Nanobody design against a Streptomyces alpha/beta hydrolase

An arginine clasped by aspartates of the nanobody is the most distinctive residue of this site, a loop-rich patch on an alpha/beta hydrolase from Streptomyces. All structures and outcomes here are computed predictions, and real binding may differ.

Target sequence: MVVAHSLGTVVAYEALCAERRHRDLTLVTLGSPLGIRNLVLDRLDPAPLSGRARWPGAVRAWTNVADGSDVVALVPELAPAFGEAVRDVRVHNGTHAHDARPYLTAAETGRAIAEALGMPGA

Starting nanobody: QVQLQESGGGLVQAGGSLRLSCAASGSKSKINSSDWDRQAPGKQRELVATIDKNGEPNYADSVKGRFTISRDNAKNTVYLQMNSLKPEDTAVYYCNANFRPDRTTIDEYWGQGTQVTVSS

Structure prediction before any mutation:
């Protein structure tokens, strides 16, 4: 399982696209800038085709968690660009909308992690 | 086990055509979506064409108008028709296909690659 926050989600995405030895990983992205056209999305490696980005081949399941007030997650939903299998989840982090700690303590993030670990109860 | 088998590669003169096939075997379900990538010697792998579950294609600018991706769900096979081939199309072509066992899960597989060589 890979959990990534902020710009770390760009590094994780590109690494998971290049990874050929694994295909069963779960990706959890928190406050991700990946959907921002021109600045991030269009500059990814591999590059998207007509705004449609590659699903990272090492990943079996992807949950994206975003706060709508997070200025880094300007495009809070990633499914339109990365594929309809992305589970986009909204959270409310309060005054520190981009910080890793509110994201990691959110119930929605905890459920995504529990599901990836095969824990009962969603 | 799901396996992807590419075929149809080879040597062709510039301006010629080739048709690549990517057949999925060992799957209980149909291909959800599929891509063709290519990698030329000393270059990074690049995404060439995509096709989704509804047959909607997308292409890299370098091949648009010359290449056509298609699918045959009955045969669980994806095709890449390559027309007006140029020496810069010389690469190993890789098929990728994914399967969607449920709404939030993707099982992705890669083929072993097929060589395409376009001579001038």
């Amino acid at each position: 399982m890979v959990v990534a926050h902020s710009l770390g989600t760009v590094v994780a995405y590109e690494a998971l696209c290049a990874e050929r030895r694994h295909r069963d990983l779960t990706l959890v992205t928190l406050g991700s800038p990946l959907g921002i056209r021109n600045l991030v999305l269009d500059r990814l490696d591999p590059a998207p085709l007509s705004g449609r980005a590659r699903w990272p081949g090492a990943v079996r399941a992807w949950t994206n968690v975003a706060d709508g007030s997070d200025v880094v997650a300007l495009v809070p939903e990633l499914a339109p660009a990365f594929g309809e299998a992305v589970r986009d989840v909204r959270v409310h982090n309060g005054t520190h909308a981009h910080d890793a700690r509110p994201y990691l303590t959110a119930a929605e993030t905890g459920r995504a992690i529990a599901e990836a670990l095969g824990m009962p109860g969603a | 086990q799901v396996q992807l088998q590419e075929s149809g590669g080879g040597l062709v003169q510039a301006g010629g055509s080739l048709r690549l096939s990517c057949a999925a075997s060992g799957s209980k379900s149909k291909i959800n979506s599929s891509d063709w990538d290519r990698q030329a010697p000393g270059k990074q792998r690049e995404l060439v064409a995509t096709i989704d579950k509804n047959g909607e294609p997308n292409y890299a600018d370098s091949v648009k108008g010359r290449f056509t991706i298609s699918r045959d769900n009955a045969k669980n096979t994806v095709y890449l028709q390559m027309n007006s081939l140029k020496p810069e199309d010389t690469a190993v072509y890789y098929c990728n296909a994914n399967f969607r066992p449920d709404r939030t899960t993707i099982d992705e597989y890669w083929g072993q690659g097929t060589q395409v060589t376009v001579s001038s």

Residues are numbered sequentially along each chain, not by an antibody scheme. That arginine is target R54, which forms salt bridges with binder D35 and D37. Each mutant is built on the running best and compared with it, beginning with the starting nanobody.

Mutant 1. R100Y changes a CDR3 arginine that forms a salt bridge with target E84, hydrogen-bonds to its backbone and lies against E84 and A85. With this swap, the running best is predicted to remain the better binder. The mutant cannot be placed reliably on the target. Tyrosine has no positive charge, so the likely cost is the pairing with E84.

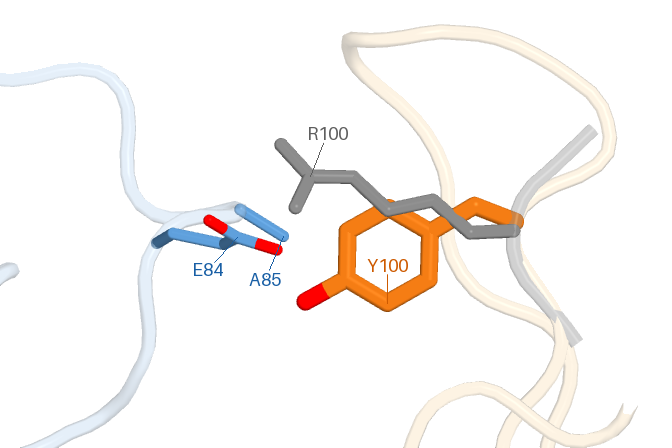
R100Y beside target E84 and A85, with the old side chain gray, the new one orange and target residues blue. The close-ups each come from a single predicted structure, whose polar contacts are dashed; a bond that most other predictions lack is treated as absent in the text.

Mutant 2. Y109D replaces a CDR3 tyrosine resting on target R23. Its predicted effect on binding is a large impairment, and no dependable binding mode emerges. An aspartate near an arginine looks attractive on paper, but it probably cannot replace the broad surface of an aromatic ring.

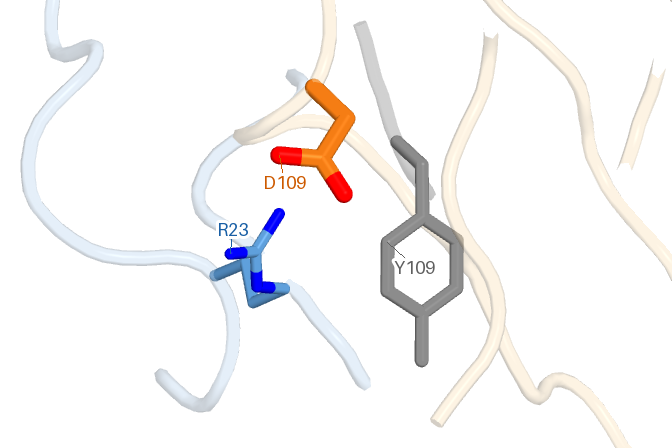
Y109D near target R23, overlaid on the earlier design's pose.

Mutant 3. I106V shortens a CDR3 residue that touches target W55 and A85 and makes a backbone-to-backbone hydrogen bond with target R60. The prediction flags little change in affinity, and the running best stays. Valine keeps W55 and the backbone bond but loses A85. Elsewhere, binder N58 gains a hydrogen bond to target S50, and binder R100 stops packing against E84. A slightly smaller branched side chain seems to preserve what matters here.

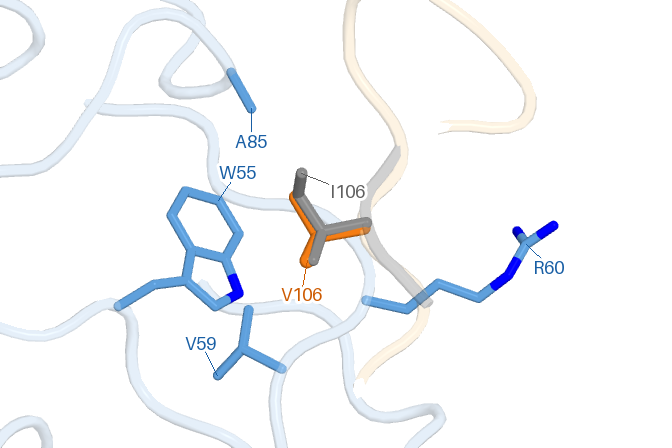
I106V among target W55, V59, R60 and A85.

Mutant 4. N58Q lengthens a CDR2 residue lying on target L49, while T105D puts a charge on a CDR3 residue lying against target R60. Computed binding is much weaker, and the mutant's position on the target is uncertain. Glutamine may crowd L49, or aspartate may pack poorly despite its complementary charge, but the pair cannot tell us which swap is responsible.

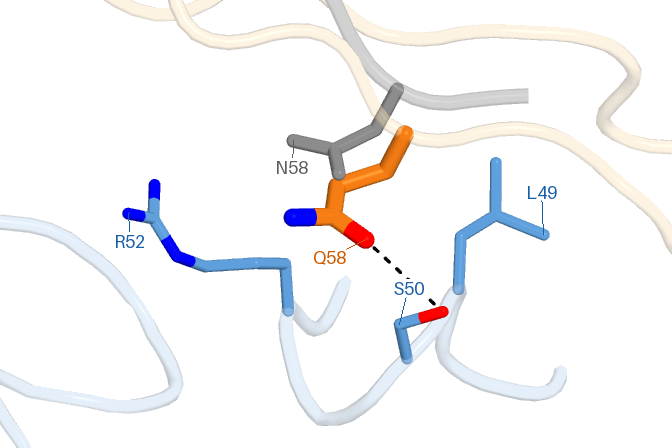
N58Q near target L49, S50 and R52.

Mutant 5. R100L removes the binder arginine paired with target E84, and Y109K removes the ring on target R23. The expected effect on binding is detrimental. No trustworthy complex is found. Leucine cannot form a salt bridge, and lysine brings positive charge toward an arginine. Both positions have already suffered from single swaps, so either could contribute.

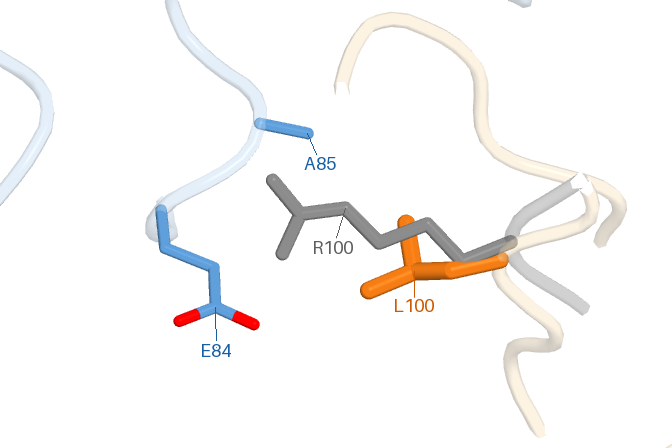
R100L beside target E84 and A85.

Mutant 6. D107R reverses the charge of a CDR3 aspartate that forms a salt bridge with target R60. The model predicts impaired binding and leaves the nanobody's placement unsettled. The simplest reading is that attraction to R60 has become repulsion.

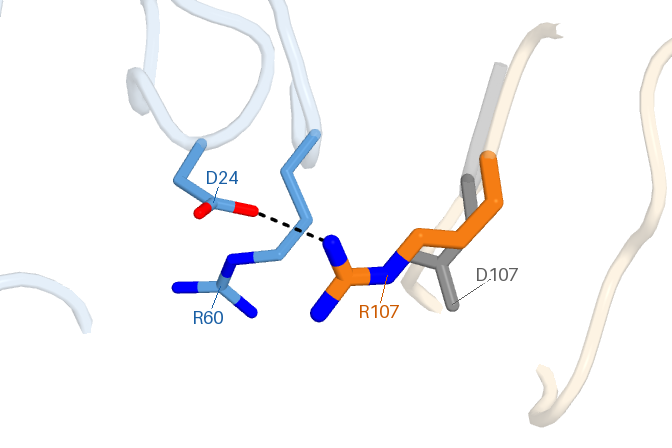
D107R near target D24 and R60.

Mutant 7. T104M enlarges a CDR3 residue that only grazes target R60, A61, A85 and R87, and I106L reshapes the side chain against target W55 and A85. With both in place, the running best is predicted to be by far the better binder. There is no reliable structure to inspect. Leucine branches farther from the backbone than isoleucine or valine and might fit less well, though methionine could equally be the problem.

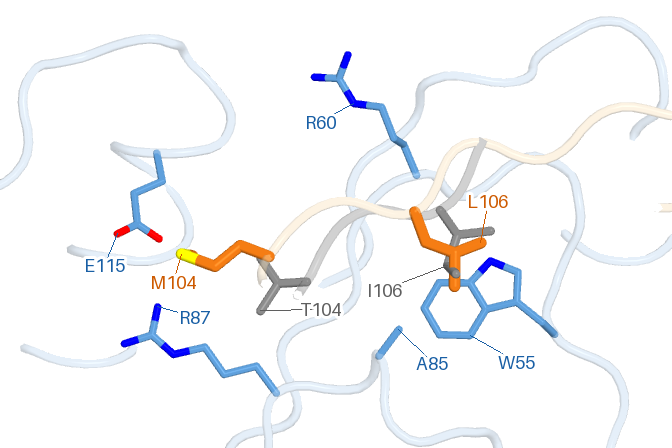
I106L and T104M with target W55, R60, A85, R87 and E115.

Mutant 8. D52F and D107Y replace binder aspartates with aromatic rings, the first in CDR2, paired with target R52, and the second paired with target R60. The probable result is a large impairment of predicted binding, with no convincing arrangement of the two proteins. Losing the R60 salt bridge is a plausible cause, consistent with mutant 6, but the share due to D52F is unknown.

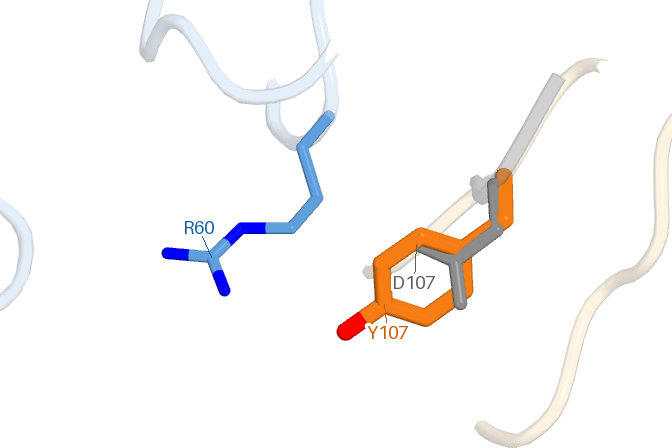
D107Y beside target R60.

Mutant 9. D52W, on its own, replaces the binder aspartate paired with target R52. The prediction flags essentially unchanged affinity, so the starting nanobody remains the running best. Tryptophan lies against target R52 and G83, and binder E108 gains a hydrogen bond to the backbone of target G57. Large rings often pack well on arginine, which may compensate for the lost salt bridge.

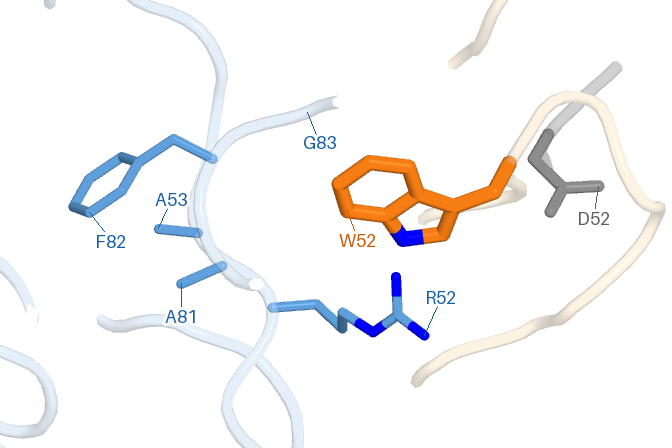
D52W among target R52, A53, A81, F82 and G83.

Mutant 10. K53I removes a CDR2 lysine that forms a salt bridge with target E84, and P101W replaces a CDR3 proline that just brushes target R60. Computed binding is far weaker. The mutant has no well-defined position, so contacts offer no explanation. Exchanging a rigid proline for a bulky tryptophan could disturb the loop, but neither swap is tested alone.

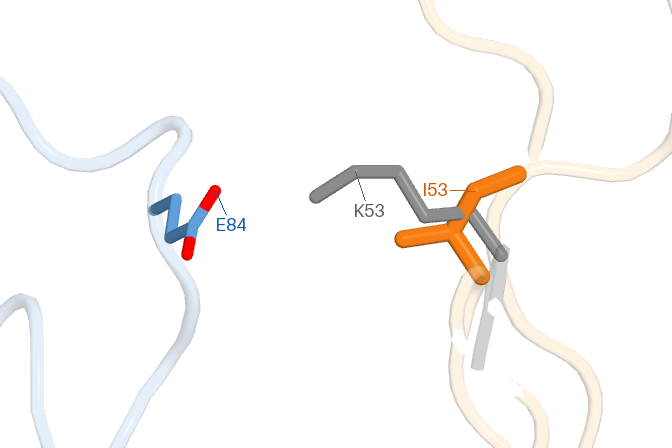
K53I near target E84.

Mutant 11. K53S also removes the lysine paired with target E84, while T104Y puts a ring where threonine skims target R60, A61, A85 and R87. The predicted effect on binding is favorable, and this becomes the running best. Binder S53 has no lasting target contact, Y104 lies against target V86 and R87, and binder N58 gains a hydrogen bond to target S50. The ring's added packing is a plausible source of the gain, although the swaps are not separated. The lysine's salt bridge appears dispensable in this combination.

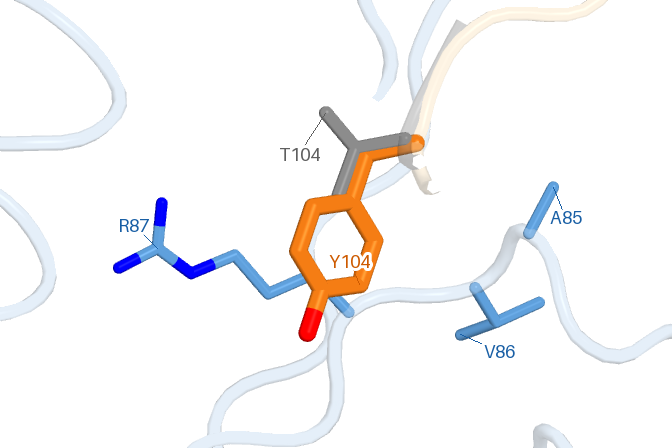
T104Y beside target A85, V86 and R87.

Mutant 12. Y104F removes the hydroxyl from the ring on target V86 and R87, and Y109R replaces the tyrosine on target R23. The model predicts impaired binding, so both tyrosines stay. F104 keeps the same packing partners, while R109 still touches R23 but sets like charges close together. That repulsion and the missing ring are the likelier explanation, though a role for the Y104 hydroxyl cannot be excluded.

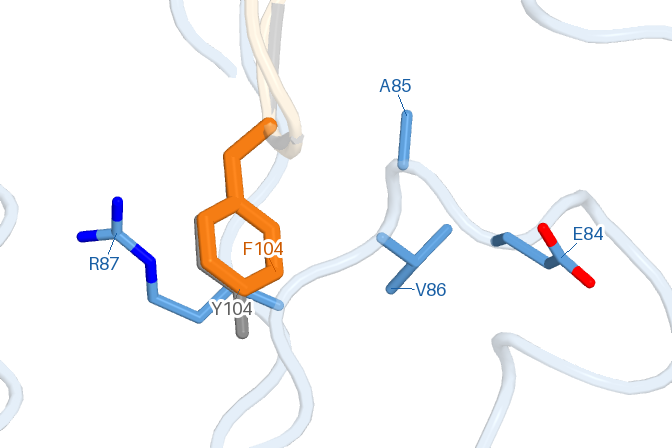
Y104F with target E84, A85, V86 and R87.

Mutant 13. R103F changes a CDR3 residue in marginal contact with target E84 and A85, and Y109L puts an aliphatic side chain in place of the ring on target R23. If these swaps go ahead, the running best is expected to remain the better binder. F103 stays peripheral, and L109 hardly reaches R23. Binder W110 gains packing on target R54, but binder N58 loses its bond to S50. Reduced packing at 109 would fit the other swaps there, although R103F may contribute.

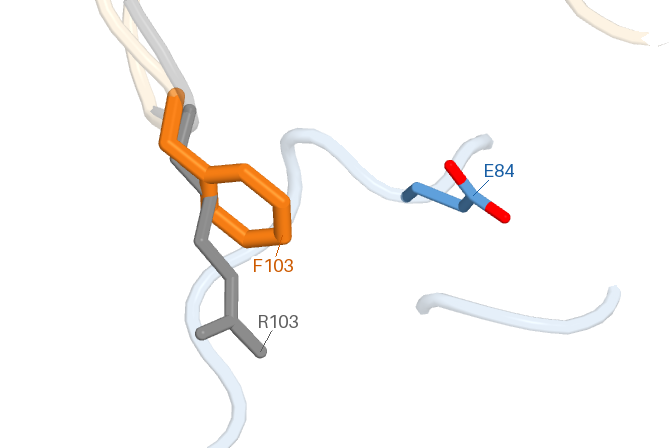
R103F near target E84.

Mutant 14. E108S shortens and neutralizes a CDR3 glutamate lying against target G57. Its predicted effect on binding is a large improvement, making it the running best. S108 still touches G57 and adds a backbone hydrogen bond with target H22, while binder W110 comes to rest on target R54. The smaller side chain probably lets this end of CDR3 settle closer. Notice that dropping a negative charge can be favored even on an arginine-rich surface.

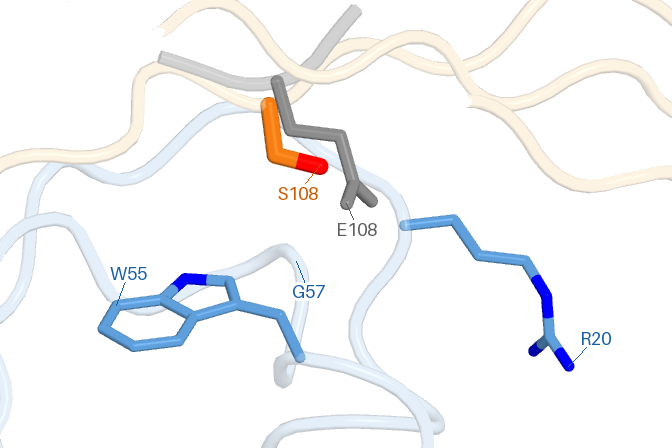
E108S among target R20, W55 and G57.

Mutant 15. S33T alters a CDR1 residue with no persistent target contact, and N58A trims the asparagine that touches target L49 and hydrogen-bonds to target S50. The prediction flags an affinity gain, and both swaps join the running best. T33 still has no stable contact, and A58 keeps L49 without the S50 bond. Binder L47 now reaches target P46, binder T50 meets L49, and binder E56 makes a backbone hydrogen bond with target R52, while binder R100 loses contact with A85. A smaller residue at 58 may let CDR2 approach more closely, but an indirect effect of S33T remains possible.

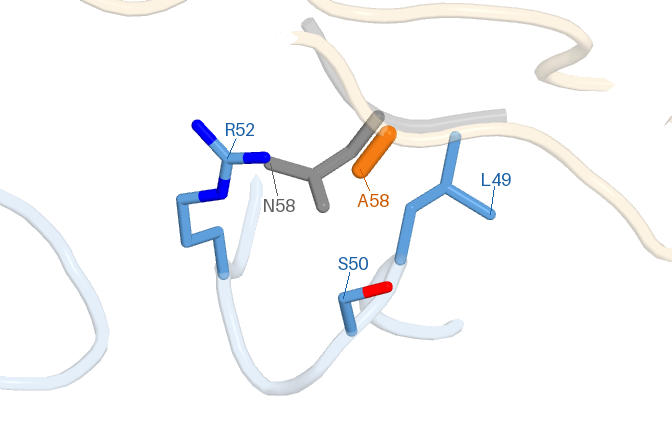
N58A near target L49, S50 and R52.

The best design overall is mutant 15, carrying S33T, K53S, N58A, T104Y and E108S. It is predicted to bind much better than the starting nanobody, with a confidently modelled interface.

Final nanobody: QVQLQESGGGLVQAGGSLRLSCAASGSKSKINTSDWDRQAPGKQRELVATIDSNGEPAYADSVKGRFTISRDNAKNTVYLQMNSLKPEDTAVYYCNANFRPDRYTIDSYWGQGTQVTVSS

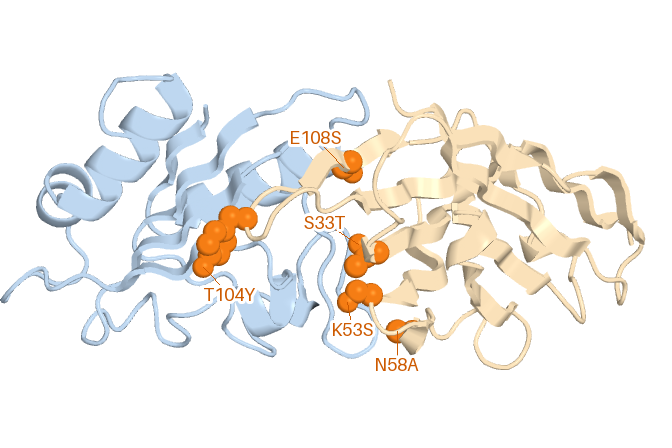
The final complex, with the target pale blue, the binder pale orange and side chains that differ from the start as orange spheres.

The predictions favor a binder whose CDR3 combines specific charge pairs with close packing. They favor arginine at binder 100 for target E84, aspartate at 107 for target R60, and isoleucine or valine at 106 against target W55. Tyrosine is preferred at 109, where it finally rests on target H22 rather than R23, and a small serine at 108 is strongly favored over glutamate. Tyrosine at 104, covering target A85 to R87, and alanine at 58, against target L49, also look suitable, though each arrived with a second swap. Binder 52 accepts aspartate or tryptophan opposite target R52. Binder D35 and D37 hold target R54 in both the starting and final designs, but their importance is untested. The predictions argue against removing the charge at 100, reversing it at 107, giving up the ring at 109, or assuming that every target arginine needs an acidic partner.